# Mutating a nanobody against a DUF3168 domain-containing protein

The surface this nanobody covers on its target, a DUF3168 domain-containing protein, combines two helical stretches with neighboring loops. It mixes threonines, charged side chains and hydrophobic patches.

Target sequence: MSHLRQQIRERAATTLTGLSTTGSNVFQSRTYPLERASLPGICIFTNEETSEIQSQGNPRNIQKILSLSIQGFASSSTGVDDTLDTISKEVEIAMQGDIRLNNLAQDSYLSETSISISGEGEKEIGSVTLTYTVIYQHAENNPGAAL

Starting nanobody: QVQLQESGGGLVQAGGSLRLSCAASGSTDSIPKMGWYRQAPGKEREFVAGITLARFTDYADSVKGRFTISRDNAKNTVYLQMNSLKPEDTAVYYCAVEEYEWDDDGGFERVGRTYWGQGTQVTVSS

Predicted starting complex, target first:
Amino acid sequence: MSHLRQQIRERAATTLTGLSTTGSNVFQSRTYPLERASLPGICIFTNEETSEIQSQGNPRNIQKILSLSIQGFASSSTGVDDTLDTISKEVEIAMQGDIRLNNLAQDSYLSETSISISGEGEKEIGSVTLTYTVIYQHAENNPGAAL
Amino acid sequence: QVQLQESGGGLVQAGGSLRLSCAASGSTDSIPKMGWYRQAPGKEREFVAGITLARFTDYADSVKGRFTISRDNAKNTVYLQMNSLKPEDTAVYYCAVEEYEWDDDGGFERVGRTYWGQGTQVTVSS
């Protein structure tokens, strides 16, 4: 059984596959694979995680506070901001409908949104990063099973 | 593996309604995509409607405004409400579901499996 952090990332990718704007262009890489996939699309990856002891004994119950990044990408000559906002809306709706991430997590919520647009050539390539805080617990000796 | 149980087909007069349902069992998780296809005699199987885990929907142009897809995630069941039925809607309707496994190699590859129901006949008389 994989680490809960991996299971959470994969569940989020499943939940976000098939959104109206991004379709099946959902990847778990840290960079968008422009050579293999069209825009618009989504990358999903994990970042910082803190651990807190929740009980005494051996094994202890460990609470994890995970930063999960959901990054949307779009390119347009005339409307990249609108596309990024549509991706954000669809992601927020989908994630709100799956707060417990198939009961892998106790809670999840949007904690930060960051938008970046860069010009390369005559098209704008933009990204929006929706950072979710995900709270989960496991026994200290069993990080693959949710409490 | 995933097993599908379809129901709700039958004979109906033009202008009538039917509701199809399809329950998926044998999966430990919610099904990522569920949908309906149909095949009329002598024709290829065609897409009718699909719905994602987050309830985003898609419809074939020929059924937009008449058919409504929905799902119950707790029961892993998909429904197709078919209103204003026409003789050209006559076909065998197949439930389809997709399940995903994610490749560990950088997360680029999604390995999906599609499971098909046995089909349920819908006949619309003029």
């Amino acid at each position: 059984m994989s680490h809960l952090r991996q299971q959470i990332r994969e569940r989020a990718a499943t939940t976000l596959t098939g959104l109206s704007t991004t379709g099946s262009n959902v990847f778990q890489s840290r960079t968008y694979p422009l050579e293999r996939a069209s825009l618009p699309g989504i990358c999903i990856f994990t970042n910082e995680e803190t651990s807190e002891i929740q009980s005494q004994g051996n094994p202890r119950n460990i609470q994890k506070i995970l930063s999960l990044s959901i990054q949307g990408f779009a390119s347009s000559s005339t409307g990249v901001d609108d596309t990024l906002d549509t991706i954000s809306k669809e992601v927020e709706i989908a994630m709100q409908g799956d707060i417990r991430l198939n009961n892998l997590a106790q809670d999840s919520y949007l904690s930060e949104t960051s938008i970046s647009i860069s010009g390369e050539g005559e098209k704008e390539i933009g990204s929006v990063t929706l950072t979710y805080t995900v709270i989960y617990q496991h026994a200290e000796n069993n990080p693959g099973a949710a409490l | 593996q995933v097993q599908l149980q379809e129901s709700g087909g039958g004979l109906v007069q033009a202008g009538g309604s039917l509701r199809l349902s399809c329950a998926a069992s044998g999966s430990t998780d919610s099904i990522p995509k569920m949908g309906w296809y149909r095949q009329a005699p002598g024709k290829e199987r065609e897409f009718v409607a699909g719905i994602t885990l987050a309830r985003f929907t898609d419809y074939a142009d020929s059924v937009k405004g008449r058919f409504t897809i929905s799902r119950d995630n707790a029961k892993n069941t998909v429904y197709l409400q078919m209103n204003s039925l026409k003789p050209e809607d006559t076909a065998v309707y197949y439930c389809a579901v997709e399940e995903y496994e994610w490749d560990d190699d950088g997360g680029f590859e999604r390995v999906g499996r599609t499971y098909w129901g046995q089909g349920t006949q819908v006949t619309v008389s003029s």

Numbering runs sequentially along each chain, without an antibody scheme. All structures are computed, and each effect comes from comparing predicted interfaces rather than from measurement.

At the outset, the binder's CDR1 and CDR2 loops lie against the target's Thr14, Thr15, Gly18 and Ala94, among others, while CDR3 stretches from target Gln6 to Arg36. This design is the current lead until a mutant outperforms it.

## G107F and F108V

Which binds more strongly, the G107F/F108V mutant or the current lead? The lead does, according to the prediction.

In CDR3, Gly107 grazes the target's Phe27 and Gln28, and Phe108 rests against target Phe27, Ser29, Pro33 and Arg36. The mutant cannot be placed with confidence. Adding a ring at one position may crowd the loop, and removing its neighbor may leave a gap, but the effects cannot be separated.

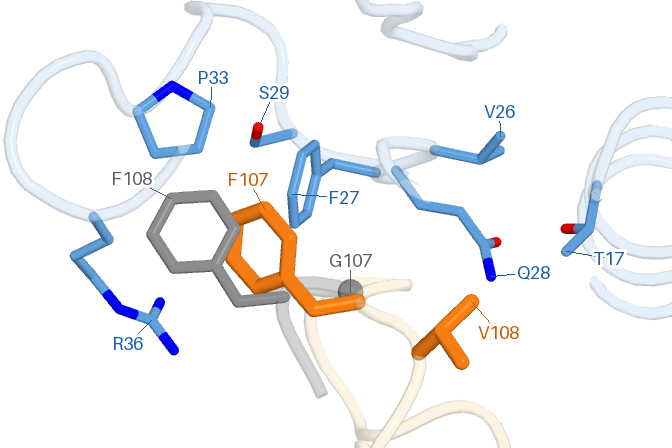
G107F and F108V laid onto the earlier pose near target Phe27, Gln28, Ser29 and Arg36, with old side chains gray, new ones orange and target residues blue. These views use one predicted model apiece and draw its polar contacts as dashes; only those that persist from model to model count as bonds in the text.

## R110P

What is the likely effect of R110P? A loss in binding is predicted.

Arg110 in CDR3 hydrogen-bonds to the backbone of target Ser24, whereas proline, which cannot donate such a bond, finds no lasting contact. The binder shifts. Its Asp103 gains a salt bridge to target Arg36, but the hydrogen bonds from its Asp29 to target Asn102 and its Trp102 to target Thr14 disappear.

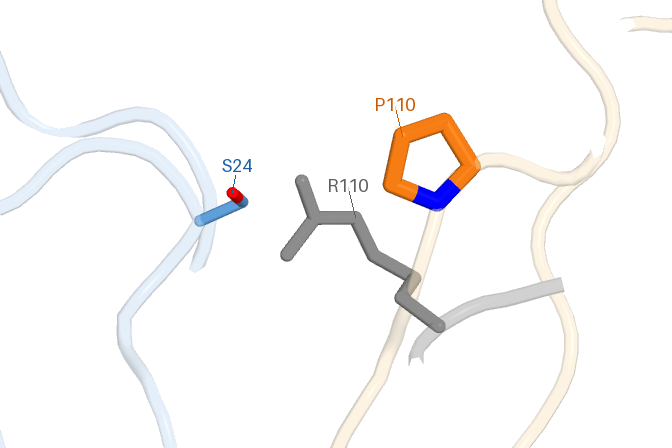
R110P beside target Ser24, with the old binder laid onto the new pose.

## L53F and G107E

If the L53F/G107E mutant were made, would it lose grip on the target? Yes, its modelled grip loosens drastically.

Leu53 in CDR2 leans on target Thr15, and Gly107 skims target Phe27 and Gln28. With both enlarged, no reliable pose emerges. Either the ring or the charged glutamate could be hard to accommodate.

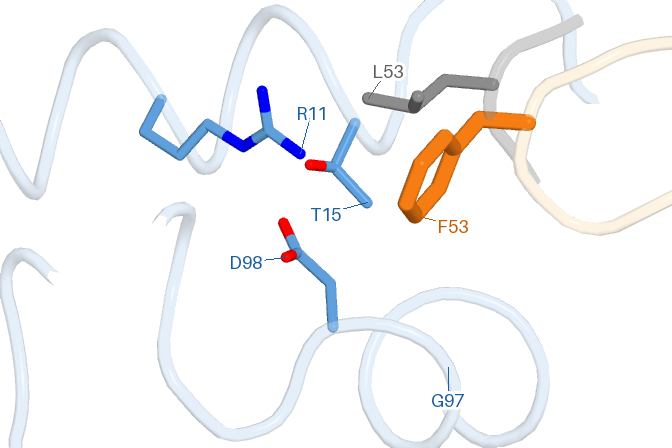
L53F near target Arg11, Thr15, Gly97 and Asp98.

## E109Y

What does E109Y do to binding? It is predicted to weaken it.

Glu109 in CDR3 forms a salt bridge with target Arg36, which the uncharged tyrosine only brushes. The binder's Trp102 also loses its packing on target Glu10 and its hydrogen bond to Thr14. The charge pair probably helps hold CDR3 in place.

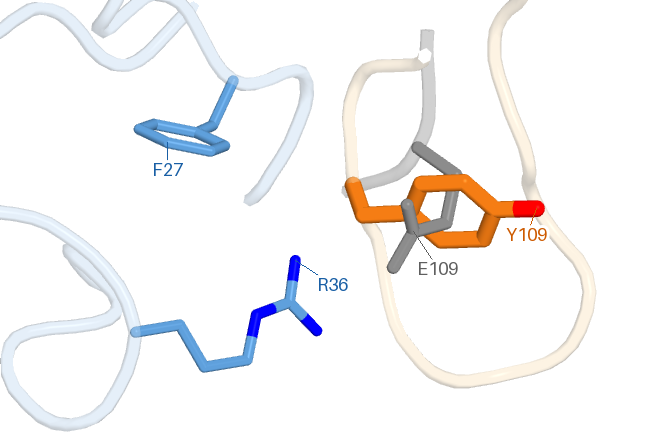
E109Y near target Phe27 and Arg36.

## F56L and Y100W

Would ordering F56L with Y100W give you a better binder? No, it is expected to be far worse.

Phe56 in CDR2 lies against target Leu19 and Glu90, and Tyr100 in CDR3 against target Thr17. The mutant has no trustworthy pose. Leucine may cover too little surface, or tryptophan may need too much room.

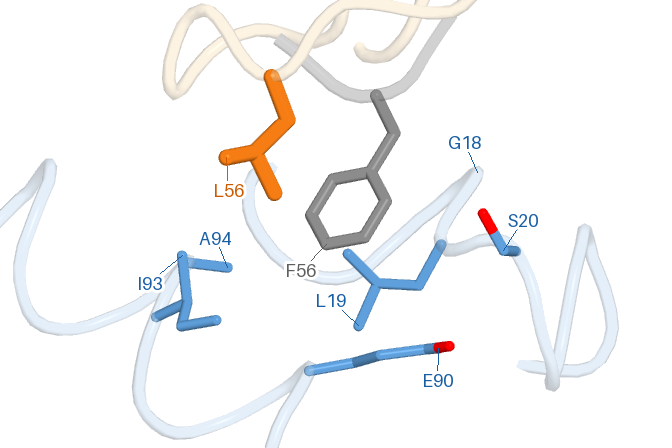
F56L near target Leu19, Glu90, Ile93 and Ala94.

## F56G and W102L

Would F56G with W102L make the binder better? Probably not; it looks much worse in the model.

Glycine strips away the ring covering target Leu19 and Glu90. Trp102 in CDR3 packs against target Glu10, Ala13 and Gln28 and hydrogen-bonds to Thr14 and the Glu10 backbone. Leucine has neither its broad face nor its side-chain donor. With both rings gone, the binder's placement is uncertain.

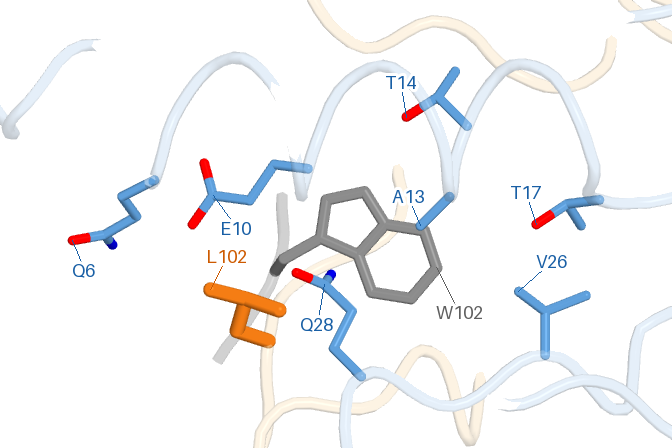
W102L near target Glu10, Ala13, Thr14 and Gln28.

## F56S

How does F56S rank against the current lead? The lead is predicted to bind far more strongly.

This mutation alone leaves the binder without a credible pose. Small, polar serine presumably cannot replace a ring spread over target Leu19 and Glu90. Losing Phe56 could therefore explain the preceding double mutants too, although their other mutations may contribute.

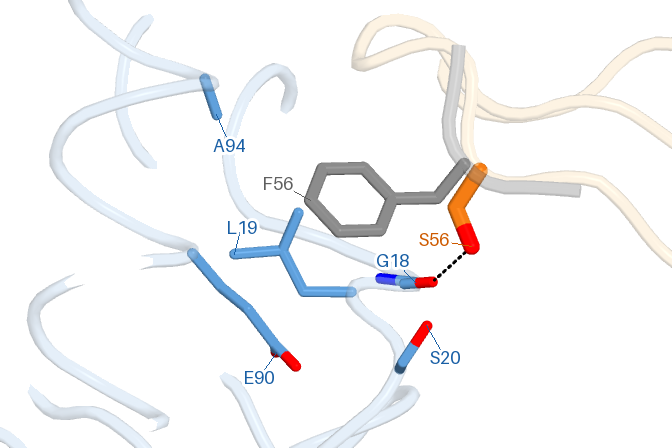
F56S near target Leu19, Glu90 and Ala94.

## R110F

What is R110F likely to do? The prediction points to a loss in binding.

Phenylalanine gives up the hydrogen bond to the target's Ser24 backbone and finds no stable partner. As with proline, the binder shifts, and the bonds from its Asp29 to target Asn102 and its Trp102 to target Thr14 break. A nonpolar side chain seems poorly suited here.

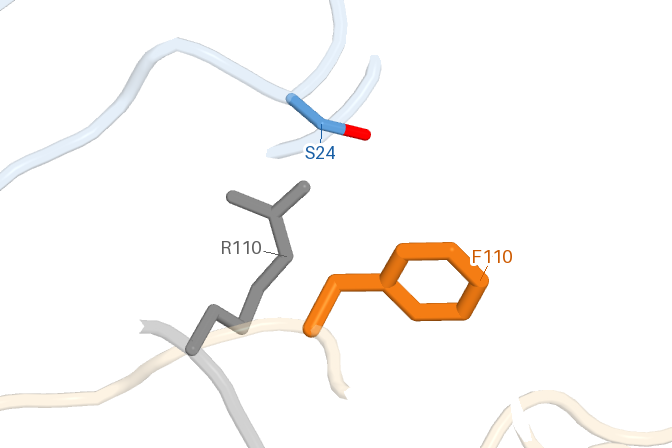
R110F beside target Ser24, with the old binder laid onto the new pose.

## D29F and F108L

Would a D29F/F108L mutant lose its grip? No, its computed grip stays about the same.

In CDR1, Phe29 drops aspartate's hydrogen bond to target Asn102 and makes no steady contact. The pose moves, and Leu108 meets target Thr14 and Thr17, away from the Phe27 patch its predecessor covered. The binder's Ser30 and Leu53 gain packing on target Thr14, while its Tyr100, Trp102 and Arg110 lose contacts. These trades apparently balance, and the lead is retained.

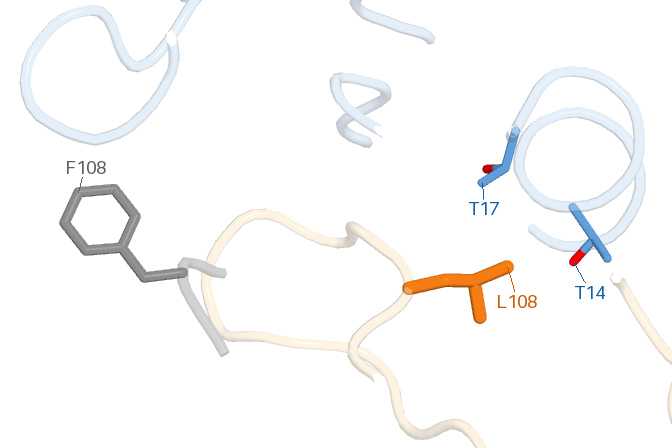
F108L near target Thr14 and Thr17, with the old binder laid onto the new pose.

## T52L

How does T52L affect binding? It weakens predicted binding severely.

Thr52 in CDR2 sits against target Gly18, and with leucine no dependable pose is found. Because glycine has no side chain, this position faces the target's backbone, where a bulkier, wholly nonpolar residue probably fits badly.

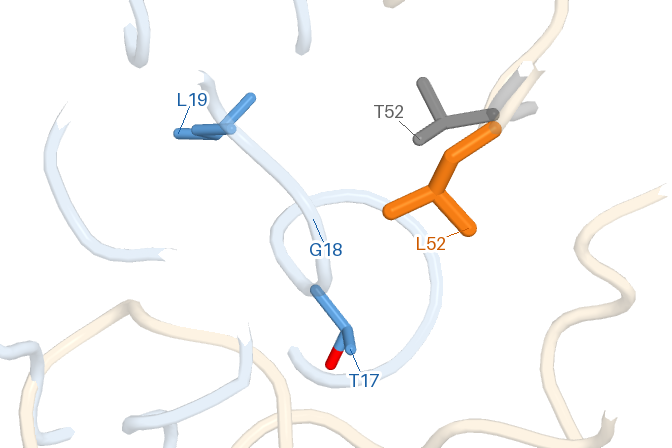
T52L laid onto the earlier pose near target Thr17, Gly18 and Leu19.

## L53G and F56S

Would ordering L53G with F56S get you a better binder? No, the model expects a far worse one.

These mutations remove the CDR2 side chains resting on target Thr15, Leu19 and Glu90, and the pose is unresolved. Since F56S is so damaging alone, this says little about Leu53.

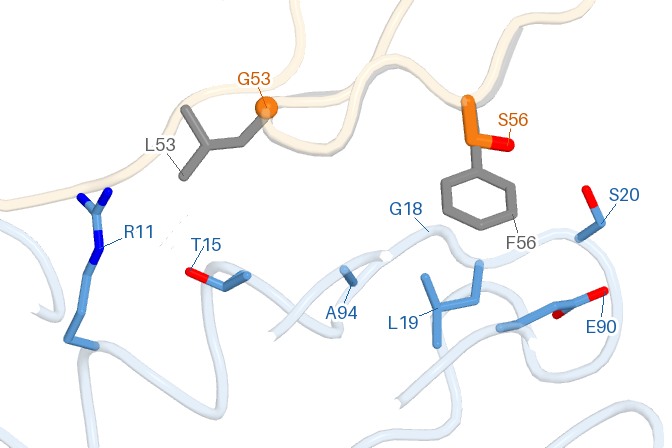
L53G and F56S laid onto the earlier pose near target Thr15, Leu19 and Glu90.

## Y100L and F108Y

Would Y100L with F108Y improve the binder? Probably not; predicted binding looks unchanged.

Leu100 packs against target Thr17 as tyrosine did, suggesting that this contact needs no ring. Tyr108 settles on target Gln28 and Ser29, keeping only Ser29 from phenylalanine's patch. The pair is tolerated but is not carried forward.

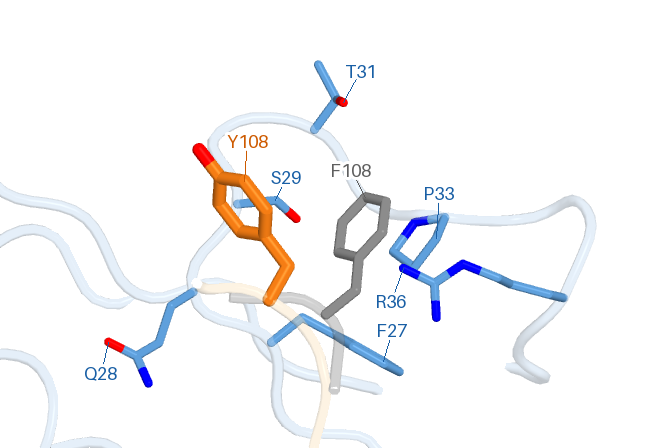
F108Y near target Phe27, Gln28, Ser29 and Arg36.

## T52N and R110H

Which binds more strongly, the T52N/R110H mutant or the current lead? The mutant appears stronger in the prediction and becomes the lead.

Where Thr52 packed on target Gly18, asparagine's amide hydrogen-bonds to the backbone of target Thr17. His110 gives up arginine's bond to target Ser24 and only grazes it and Thr17, so that bond is dispensable here. The new bond may help, but neither mutation can be credited individually.

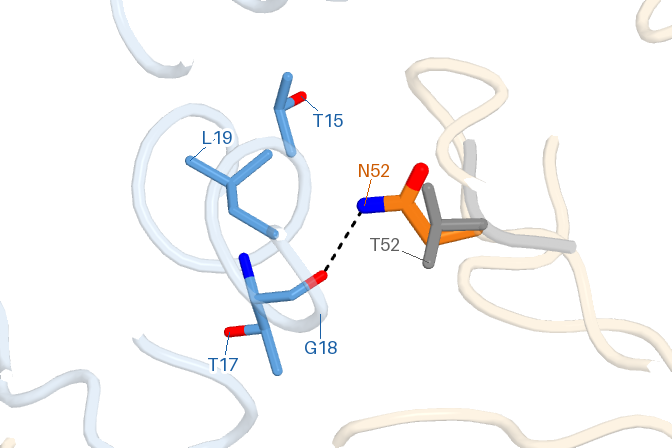
T52N near target Thr15, Thr17, Gly18 and Leu19.

## N52S and F108Y

What is the likely effect of N52S with F108Y? A gain in binding is predicted, and both mutations join the lead.

Ser52 trades the hydrogen bond to target Thr17 for packing on Gly18. Phe108 had come to lie on target Gln28 and Ser29, with a backbone hydrogen bond to Gln28; Tyr108 touches that stretch only lightly. The binder's Pro32 gains target Thr17, while its Tyr100 loses Thr14. These contacts do not readily explain the gain.

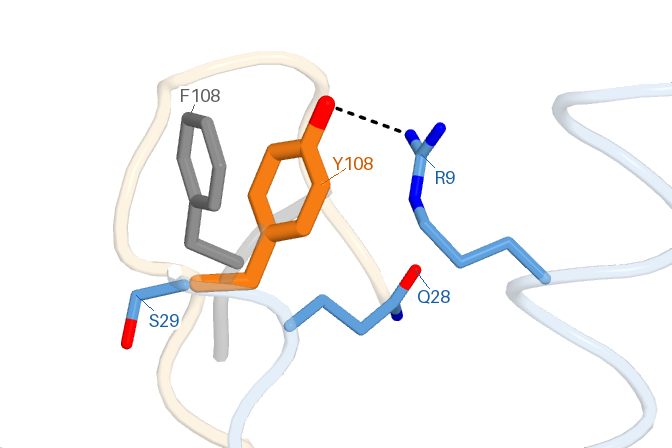
F108Y near target Arg9, Gln28 and Ser29.

## K33I

If the K33I mutant were made, would its grip loosen? No, it is expected to tighten, making this the current lead.

Lys33 in CDR1 hardly reaches target Thr17, Gly18 and Ser24, whereas isoleucine packs against Thr17. A branched hydrophobic side chain plausibly suits threonine's methyl group better than a flexible, charged one.

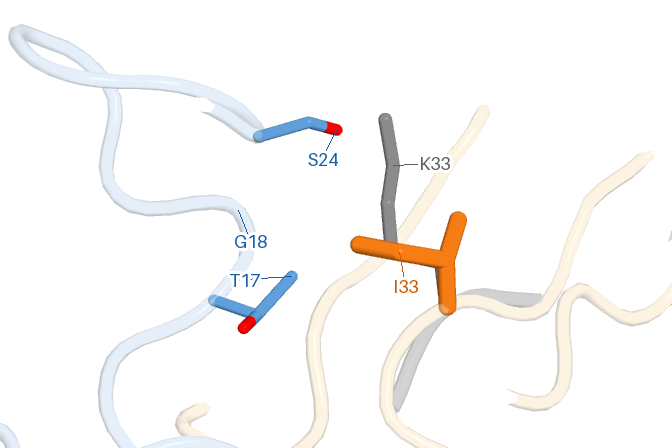
K33I near target Thr17, Gly18 and Ser24.

## S52N

What does S52N do to binding? It weakens it in the model, so serine stays.

Asparagine keeps the contact with target Gly18 and restores the hydrogen bond to the Thr17 backbone. However, the binder's Pro32 comes off target Thr17 and its Leu53 off Thr14. The larger side chain may hold its neighbors away, so in this setting an added hydrogen bond seems to cost more than it returns.

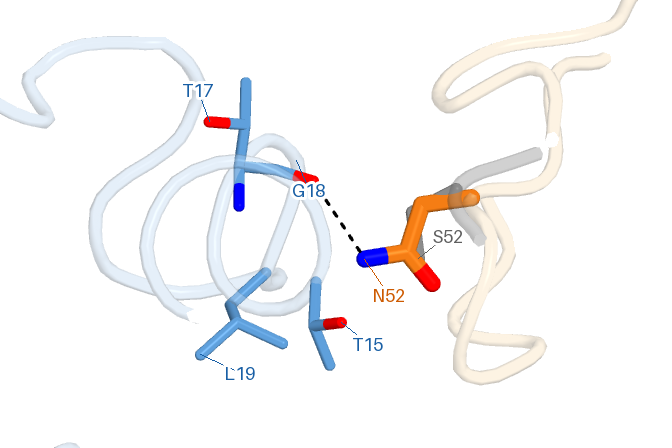
S52N near target Thr15, Thr17, Gly18 and Leu19.

## D29Y

Would ordering D29Y give you a better binder? Yes, a better one is predicted, and it takes the lead.

By now Asp29 only brushes target Asn102, and tyrosine makes no persistent contact. The neighboring Ser30, however, gains packing and a hydrogen bond with target Thr14. The benefit is probably indirect, through the way CDR1 sits.

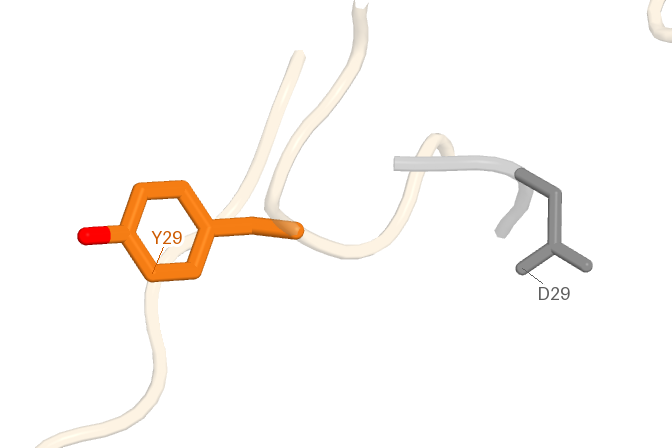
D29Y, with the old binder laid onto the new pose and no target residue close enough to draw.

## What this target wants from a binder

The best design carries D29Y, K33I, T52S, F108Y and R110H. Its interface is confidently modelled, and its predicted binding is far better than at the start.

Final nanobody: QVQLQESGGGLVQAGGSLRLSCAASGSTYSIPIMGWYRQAPGKEREFVAGISLARFTDYADSVKGRFTISRDNAKNTVYLQMNSLKPEDTAVYYCAVEEYEWDDDGGYEHVGRTYWGQGTQVTVSS

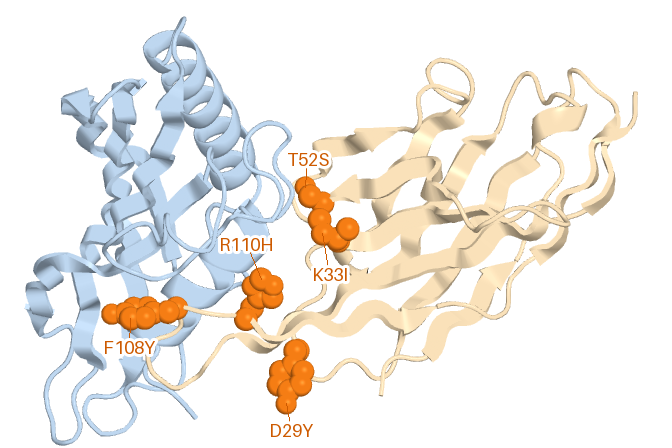
The whole final complex, with the target pale blue, the binder pale orange and side chains that differ from the start as orange spheres.

The predictions favor close packing around the target's threonines. The binder's Ser30, Pro32, Leu53 and Trp102 surround target Thr14, with Ser30 and Trp102 supplying hydrogen bonds. Its Pro32, Ile33 and Tyr100 cover target Thr17, with isoleucine preferred to lysine at position 33.

In CDR2, they favor Phe56, whose ring ends up spanning target Leu19, Glu90, Ile93 and Ala94, and a small polar residue at position 52, ideally serine, facing target Gly18. In CDR3, they favor acidic Glu109 opposite target Arg36. Trp102 and Gly107, whose backbone bonds to target Gln28, look worth keeping, though neither is mutated alone. Binder positions 29, 100 and 108 appear more forgiving.

The predictions argue against shrinking Phe56, placing leucine at 52, giving up the Glu109 salt bridge, or using proline or phenylalanine at 110. They also favor judging any new hydrogen bond together with the packing it may displace.